Minibinder mutations against the bacterial arginine repressor

The binder covered a mostly polar surface of the bacterial arginine repressor, made up of one helix, the loop leading into it and the neighbouring strands. All structures and binding outcomes here were computed predictions, and none was measured.

Target sequence: MNKYSKAYRQKILREIIDMMGIGDQWHLLRELKRRGITTTQATISRDLHEMGVVKTRVAPGVYVYKYEVLGSLPKSILSQRLKIMFENFVVDVCGTENLILVKTSPGNASGVASLIDLMKFDEVLGTIAGDDTILVVIKDKHKRKKIEAKFISLWKKEGKEEELDNTSKKAQDIKMGKRRTAVRNP

Starting binder, 66 residues: PSAVDRISEELYDRYSEEGYVGLSRRELEAMLRALDRYRPVDEEAAENLDYAQRLAEEFLREADAQ

Modelled complex:
């Protein structure tokens, strides 16, 4: 793994969170730097949010980063977590018969699959995840295209458009993975 | 630290405590105006700006859903 990659940085962050009782971003930055990773607070905030990590108060004035307990979250929050995971970690979505394959970056399939399961979509019987691939089993093959379209809309990140957000699928480009990236200009 | 650094940390901390609540519309609009003035110098800075803007917009969207 490239040690300057997002995946590597998040792997090291997971190790730090699992082994140390760190609860503020200054200590995280310092520990990352000790391990050869120089980055910013904005990058750390983004990483922690994507990883489902929250700052938890364990005593007056004392905080520790911990993973969210996903099963206890309201469905509106789970939906937002699923959107974030698809946008950041899913690289392909395709289907056949009553099956949908969701391809992820290495090591991220199980987390995405867990969220799909927790969403309890009526169309989905269940999931099985490997390292970078999720097999989603659909109850009725005639409804697969509907839920597949929903997954594709979560995956395809669109640039900023007038008053439109990412609530509906917009890209009908047959080349999967194509996206517009716009630098925001004030 | 940059405006993006400060705003990202504030939004993440608030999200951690209570989810997408606890910030007023006035505060969120001020954050978005500050972010609109930011000029990213490289791709990572642009991604961080995008994250901060989208996070602030999620707070606004949740507030509107009330």
């Amino acid at each position: 793994m490239n040690k300057y990659s997002k995946a590597y940085r998040q792997k090291i962050l997971r190790e730090i969170i699992d082994m140390m009782g760190i609860g503020d971003q200054w200590h995280l930055l310092r520990e990352l730097k000790r391990r050869g990773i120089t980055t910013t607070q904005a990058t750390i905030s983004r990483d922690l949010h994507e990883m489902g990590v929250v700052k938890t108060r364990v005593a007056p004035g004392v905080y520790v980063y911990k993973y969210e307990v996903l099963g206890s979250l309201p469905k509106s929050i789970l939906s937002q977590r699923l959107k974030i995971m698809f946008e950041n970690f899913v690289v392909d979505v395709c289907g056949t018969e009553n099956l949908i394959l969701v391809k992820t970056s290495p090591g991220n399939a199980s987390g995405v699959a867990s969220l799909i399961d927790l969403m309890k979509f009526d169309e989905v019987l269940g999931t099985i995840a490997g390292d970078d691939t999720i097999l989603v089993v659909i109850k009725d093959k005639h409804k697969r295209k509907k839920i597949e379209a929903k997954f594709i809309s979560l995956w395809k990140k669109e640039g900023k458009e007038e008053e439109l957000d990412n609530t509906s699928k917009k890209a009908q480009d047959i080349k999967m993975g194509k996206r517009r990236t716009a630098v925001r200009n004030p | 630290p940059s405006a993006v650094d400060r705003i990202s940390e504030e939004l993440y901390d608030r999200y951690s405590e209570e989810g997408y609540v606890g910030l007023s519309r006035r505060e969120l609009e001020a954050m978005l105006r500050a972010l609109d003035r930011y000029r990213p110098v490289d791709e990572e800075a642009a991604e961080n700006l995008d994250y901060a803007q989208r996070l602030a917009e999620e707070f606004l969207r949740e507030a509107d859903a009330q």

The binder's helices 1 and 3 lay against the target helix around Q41 to H49, and helix 1 also reached the target strand at V53 to K55. Each round mutated the parent sequence, meaning the best design up to that point.

Round 1. E17R reversed the charge of a helix 1 glutamate that had no lasting contact with the target. The variant's predicted affinity came out about even with that of the parent sequence, which was kept. The binder shifted, and its new arginine lay against target K55 and Y63. Repulsion from that lysine may have offset the added packing.

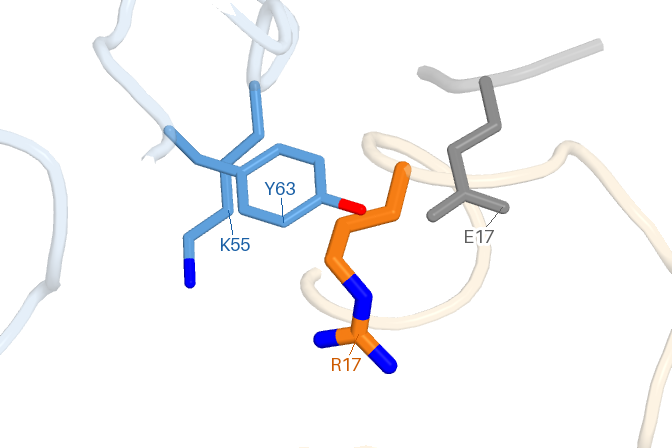
E17R beside target K55 and Y63, with the old side chain gray, the new one orange and target residues blue. Each close-up shows one of several predicted models, with close polar atoms joined by dashes; the text counts only contacts that most of the models share.

Round 2. E57Q neutralized a helix 3 glutamate that formed a salt bridge with target K160. It made the modelled interaction neither appreciably stronger nor weaker, and the parent sequence stayed. The glutamine found no regular partner, which suggested that the bridge had contributed little.

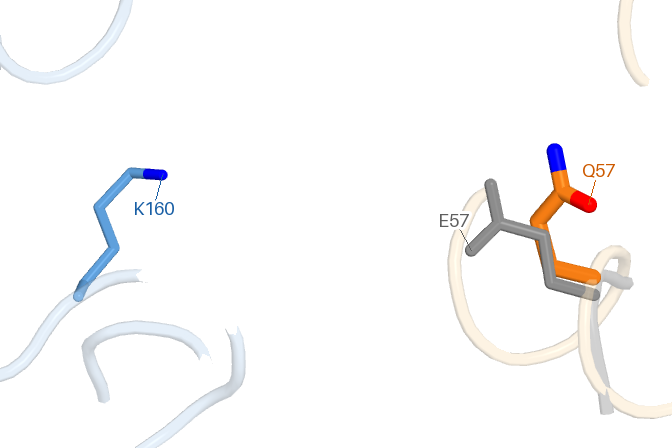
E57Q with target K160.

Round 3. S8A+E17R+E57Q combined both earlier mutations with a change to the helix 1 serine resting on target A42. This binder was expected to bind more avidly than the parent sequence, and replaced it. The alanine still met target A42, the arginine touched target K55 and Y63, and binder D5 gained a hydrogen bond to target T40. Alanine may have suited the helix and its small nonpolar neighbour, but S8A was never tested alone.

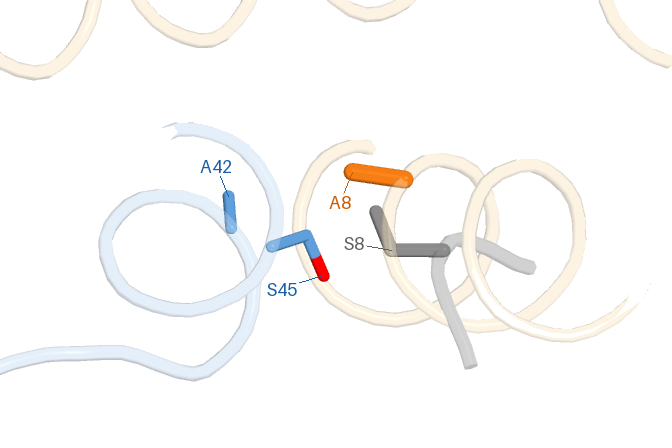
S8A with target A42 and S45.

Round 4. Y15K+E47D+L55N+E58D replaced a tyrosine and a leucine that touched target H49, and two glutamates paired with target R46 and K83. Set against the parent sequence, the predicted affinity came out far behind, and the variant was dropped. In a shifted pose, binder K15 and D47 only grazed their partners, while N55 and D58 lost theirs. Shorter acids and lost nonpolar surface could both have contributed.

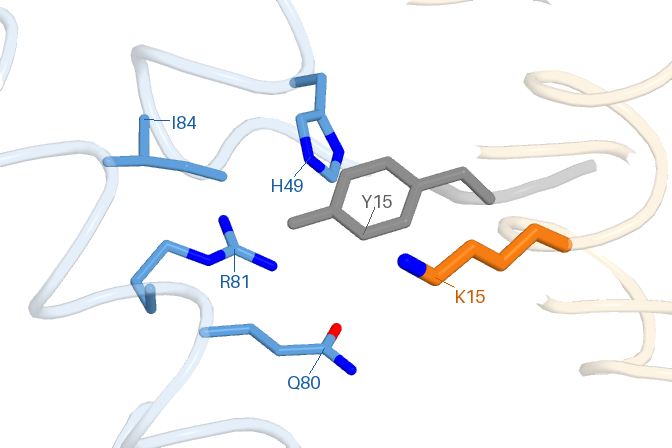
Y15K with target H49, Q80, R81 and I84.

Round 5. Y12R+R39L+E47K changed a helix 1 tyrosine seated on target S45, L48 and H49 and bonded to the V53 backbone, a loop arginine outside the interface, and the glutamate paired with target R46. The predicted interaction became far weaker, and none of the three was kept. The binder could not be placed reliably. New positive charges near target R46 were a plausible cause.

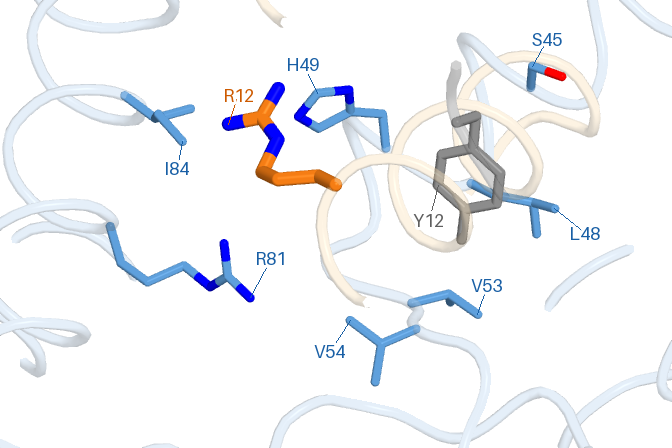
Y12R laid onto the parent pose, with target S45, L48, H49, V53, V54, R81 and I84.

Round 6. S16A removed the hydroxyl from a helix 1 serine that touched target V54 and hydrogen-bonded to the target K55 backbone. The binder was predicted to bind more avidly and became the parent sequence. The alanine fitted against both residues, with a hydrogen bond between its own backbone and that of target K55. A small, helix-favoring side chain probably let the main chains sit snugly together.

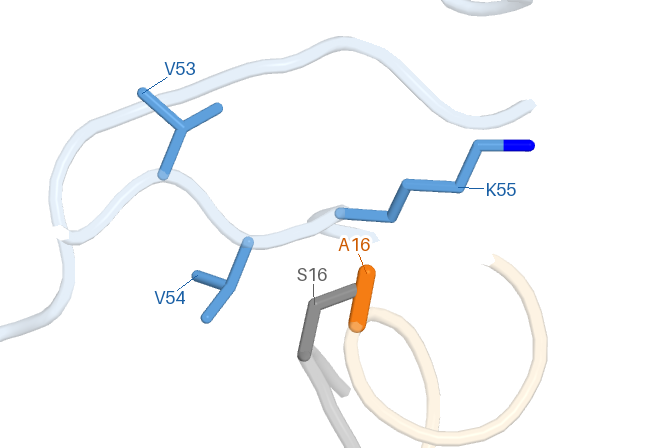
S16A with target V53, V54 and K55.

Round 7. Y12Q removed the ring that lay on target S45, L48 and H49 and bonded to the V53 backbone. Its computed affinity came out behind that of the parent sequence, which stayed. The glutamine touched target S45 and L48 and bonded to Q25, but missed H49 and V53. The pose shifted, and binder Y51 lost its bond to target H49. An amide apparently could not replace the ring's broad packing surface.

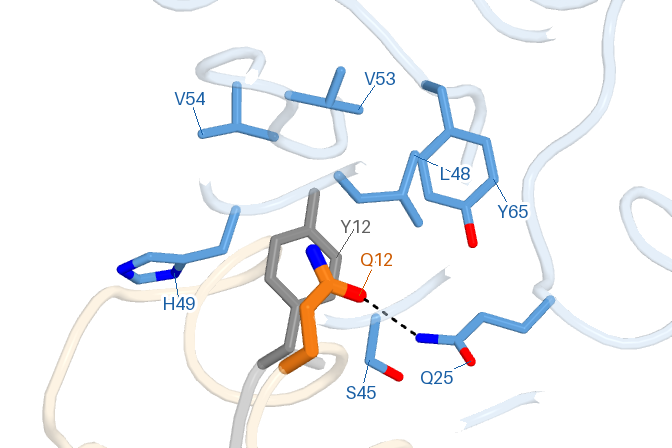
Y12Q with target Q25, S45, L48, H49, V53, V54 and Y65.

Round 8. D5G removed the helix 1 aspartate that hydrogen-bonded to target T40 and the A42 backbone. Relative to the parent sequence, it made the predicted interaction weaker and was discarded. The binder moved, and the glycine only brushed target Q41 and A42. The aspartate had probably capped the start of the target helix, where exposed backbone amides favor a negative charge. Glycine may also have loosened the binder's own helix.

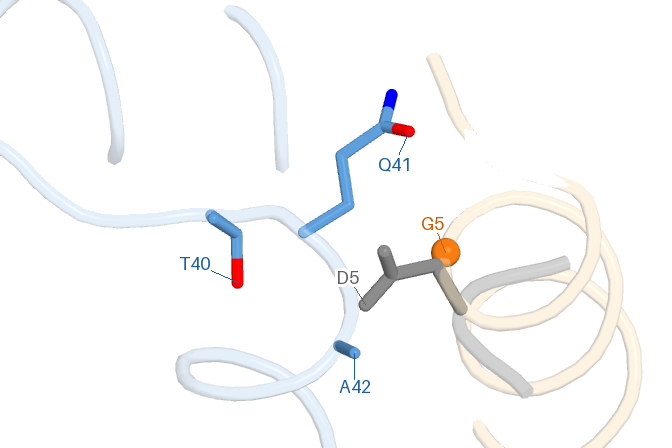
D5G with target T40, Q41 and A42.

Round 9. E29R reversed a charge on helix 2, away from the interface. This binder was expected to bind about as avidly as the parent sequence and was not adopted. Although the pose shifted, the arginine did not engage the target either, which likely explained the tie.

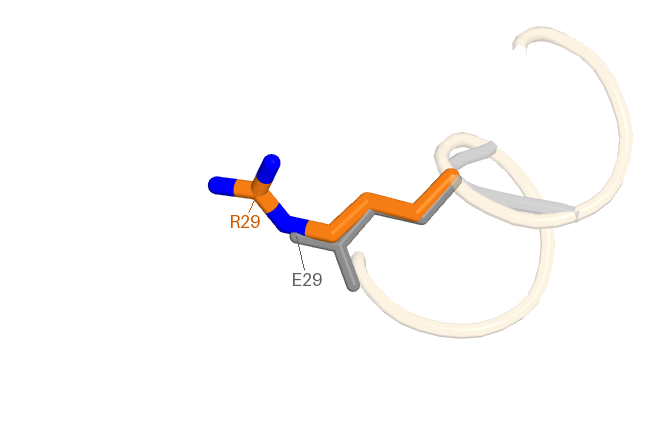
E29R with the old binder laid onto the new pose and no target residue close enough to draw.

Round 10. D5L+Y15K+E47Q+L60D altered the aspartate bonded to target T40 and A42, the tyrosine contacting target H49 and R81, the glutamate paired with target R46, and a helix 3 leucine with no target partner. Predicted affinity came out far behind, so the parent sequence stood. No dependable pose emerged. Several interface contacts were probably lost together, and the new aspartate may have disturbed the fold.

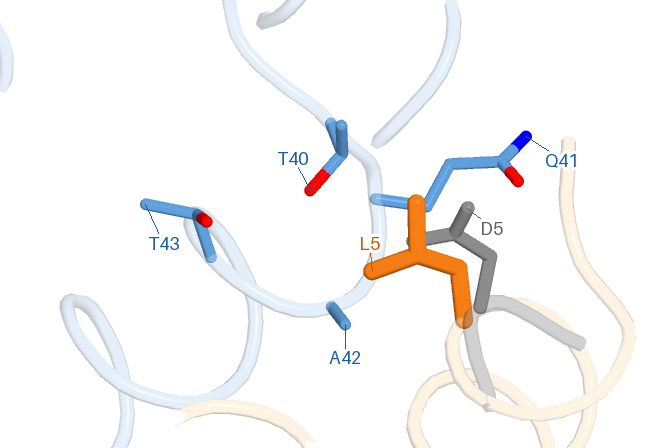
D5L laid onto the parent pose, with target T40, Q41, A42 and T43.

Round 11. E10L replaced a helix 1 glutamate that made no consistent target contact. It left the modelled interaction about as strong as before and was not carried forward. The leucine also went unpartnered, so its nonpolar surface presumably had nothing on the target to cover.

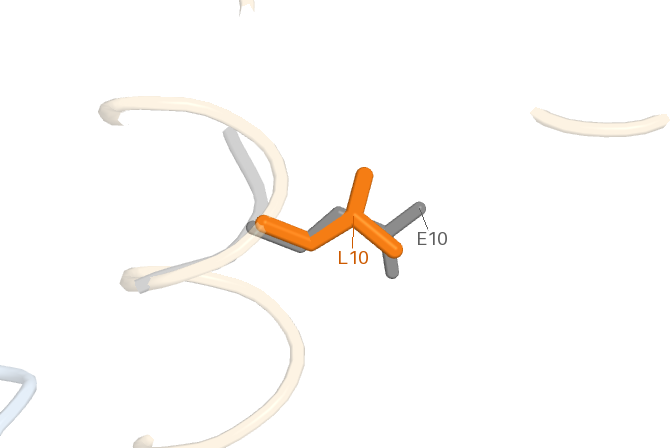
E10L, with no target residue close enough to draw.

Round 12. N48K+Y51F+Q53R+E62A changed four helix 3 residues. The asparagine had touched target A42 and bonded to T43 and R46, while the tyrosine had lain across target S45, R46 and H49, bonding to H49 and the S45 backbone. The other two lacked regular contacts. The binder was predicted to bind far less avidly than the parent sequence and was dropped. Its placement was uncertain. Losing the amide and hydroxyl hydrogen bonds was a likely cause, though their effects could not be separated.

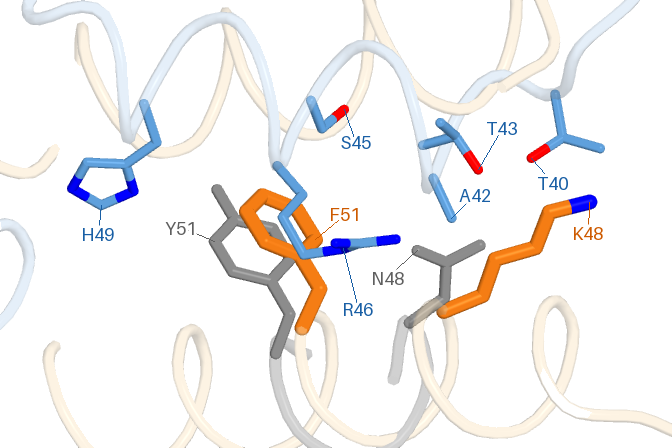
N48K+Y51F laid onto the parent pose, with target T40, A42, T43, S45, R46 and H49.

Round 13. E29A trimmed the helix 2 glutamate that lay outside the interface. Its computed affinity came out roughly even with that of the parent sequence, which was retained. Alanine, like arginine before it, stayed clear of the target, so charge here seemed to matter little.

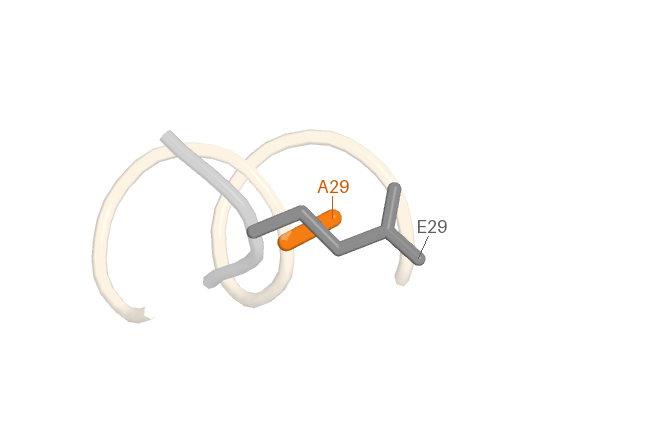
E29A, with no target residue near enough to show.

Round 14. Y20H+E44A+Y51E replaced a loop tyrosine touching target I77, a glutamate bonded to target T43, and the tyrosine spanning target S45, R46 and H49. Together they made the predicted interaction far weaker and were set aside. The variant had no trustworthy pose. Loss of the well-connected ring at binder position 51 may have mattered, but the other mutations could have shared the cost.

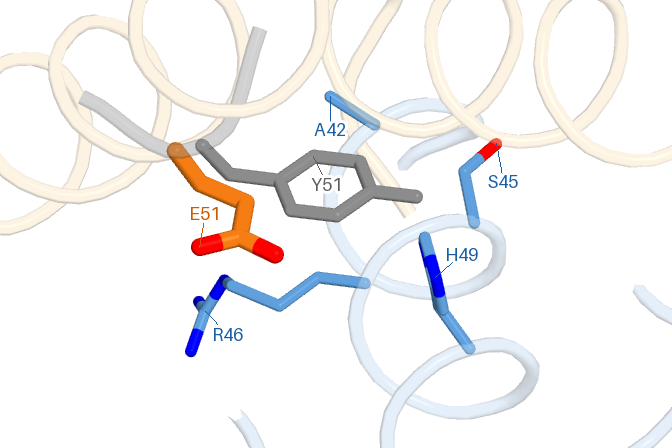
Y51E laid onto the parent pose, with target A42, S45, R46 and H49.

Round 15. S2T+Y12F+D13E+L23F changed two loop residues without target partners, the tyrosine on target S45, L48, H49 and V53, and an aspartate salt-bridged to target K55. This binder was expected to bind more avidly and became the parent sequence. In a shifted pose, binder F12 kept the ring packing without the bond to target V53, and the loop residues stayed uninvolved. Binder E13 kept the salt bridge and added packing and hydrogen bonds with target Q25 and Y65. Glutamate's longer reach was a plausible source of the gain, though no variant isolated it.

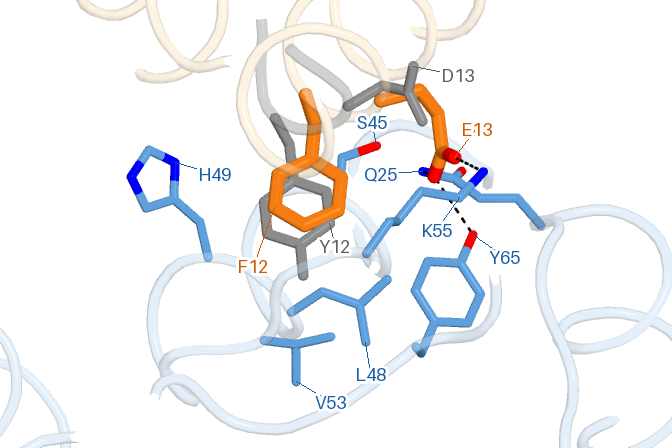
Y12F+D13E with target Q25, S45, L48, H49, V53, K55 and Y65.

Round 16. F12Y+E13S+Y15F altered the ring on target S45, L48 and H49, the glutamate contacting target Q25, K55 and Y65, and the tyrosine beside target H49. Set against the parent sequence, predicted affinity came out far behind, and the variant was not kept. The pose shifted, but both rings held their packing and the bond to target V53 returned. Binder S13 scarcely reached target K55, so losing the glutamate's contacts was a likely, though unseparated, cause.

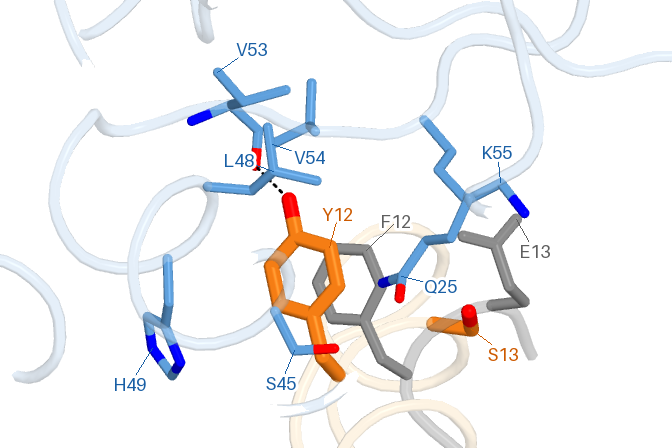
F12Y+E13S with target Q25, S45, L48, H49, V53, V54 and K55.

Round 17. R17Y+E47Y+Y51R replaced the arginine on target Y63, the glutamate paired with target R46, and the tyrosine across target S45, R46 and H49. The modelled interaction became far weaker, and the parent sequence remained. No reliable arrangement of the complex was found. Removing an acid and adding an arginine beside target R46 may have turned attraction into repulsion.

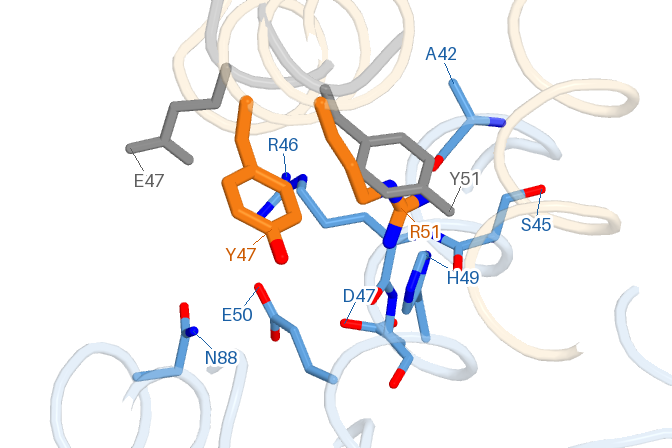
E47Y+Y51R laid onto the parent pose, with target A42, S45, R46, D47, H49, E50 and N88.

The best design was that of round 15, carrying S2T+S8A+Y12F+D13E+S16A+E17R+L23F+E57Q. Its predicted binding was far better than that of the starting binder, and its interface was modelled with confidence.

Final sequence: PTAVDRIAEELFERYAREGYVGFSRRELEAMLRALDRYRPVDEEAAENLDYAQRLAQEFLREADAQ

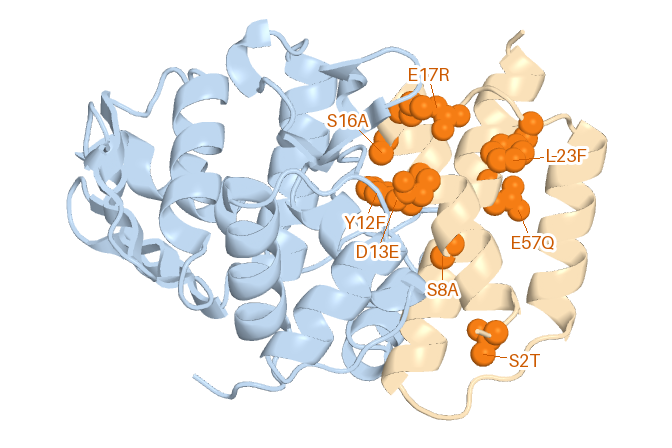
The final complex, with the target pale blue, the binder pale orange and side chains that differ from the start as orange spheres.

On binder helix 1, the predictions favored aspartate at position 5 for the start of the target helix, an aromatic ring at 12 against target S45, L48 and H49, and alanine at 16 against the target strand. Single mutations supported each of these. Evidence from combinations pointed to alanine at 8 against target A42 and glutamate at 13 reaching target Q25, K55 and Y65. The best design also had tyrosine at 15 beside target H49, and arginine at 17 on target Y63, although that arginine brought no gain alone.

On helix 3, the predictions favored keeping binder E44, E47, N48 and Y51, whose acid, amide and phenol groups met target T43, S45, R46 and H49. Every variant that altered any of them fared far worse, though always with other mutations present. The results argued against shortening the interface acids, removing the central rings or placing positive charge near target R46. Single mutations at binder positions 10, 29 and 57 made little predicted difference.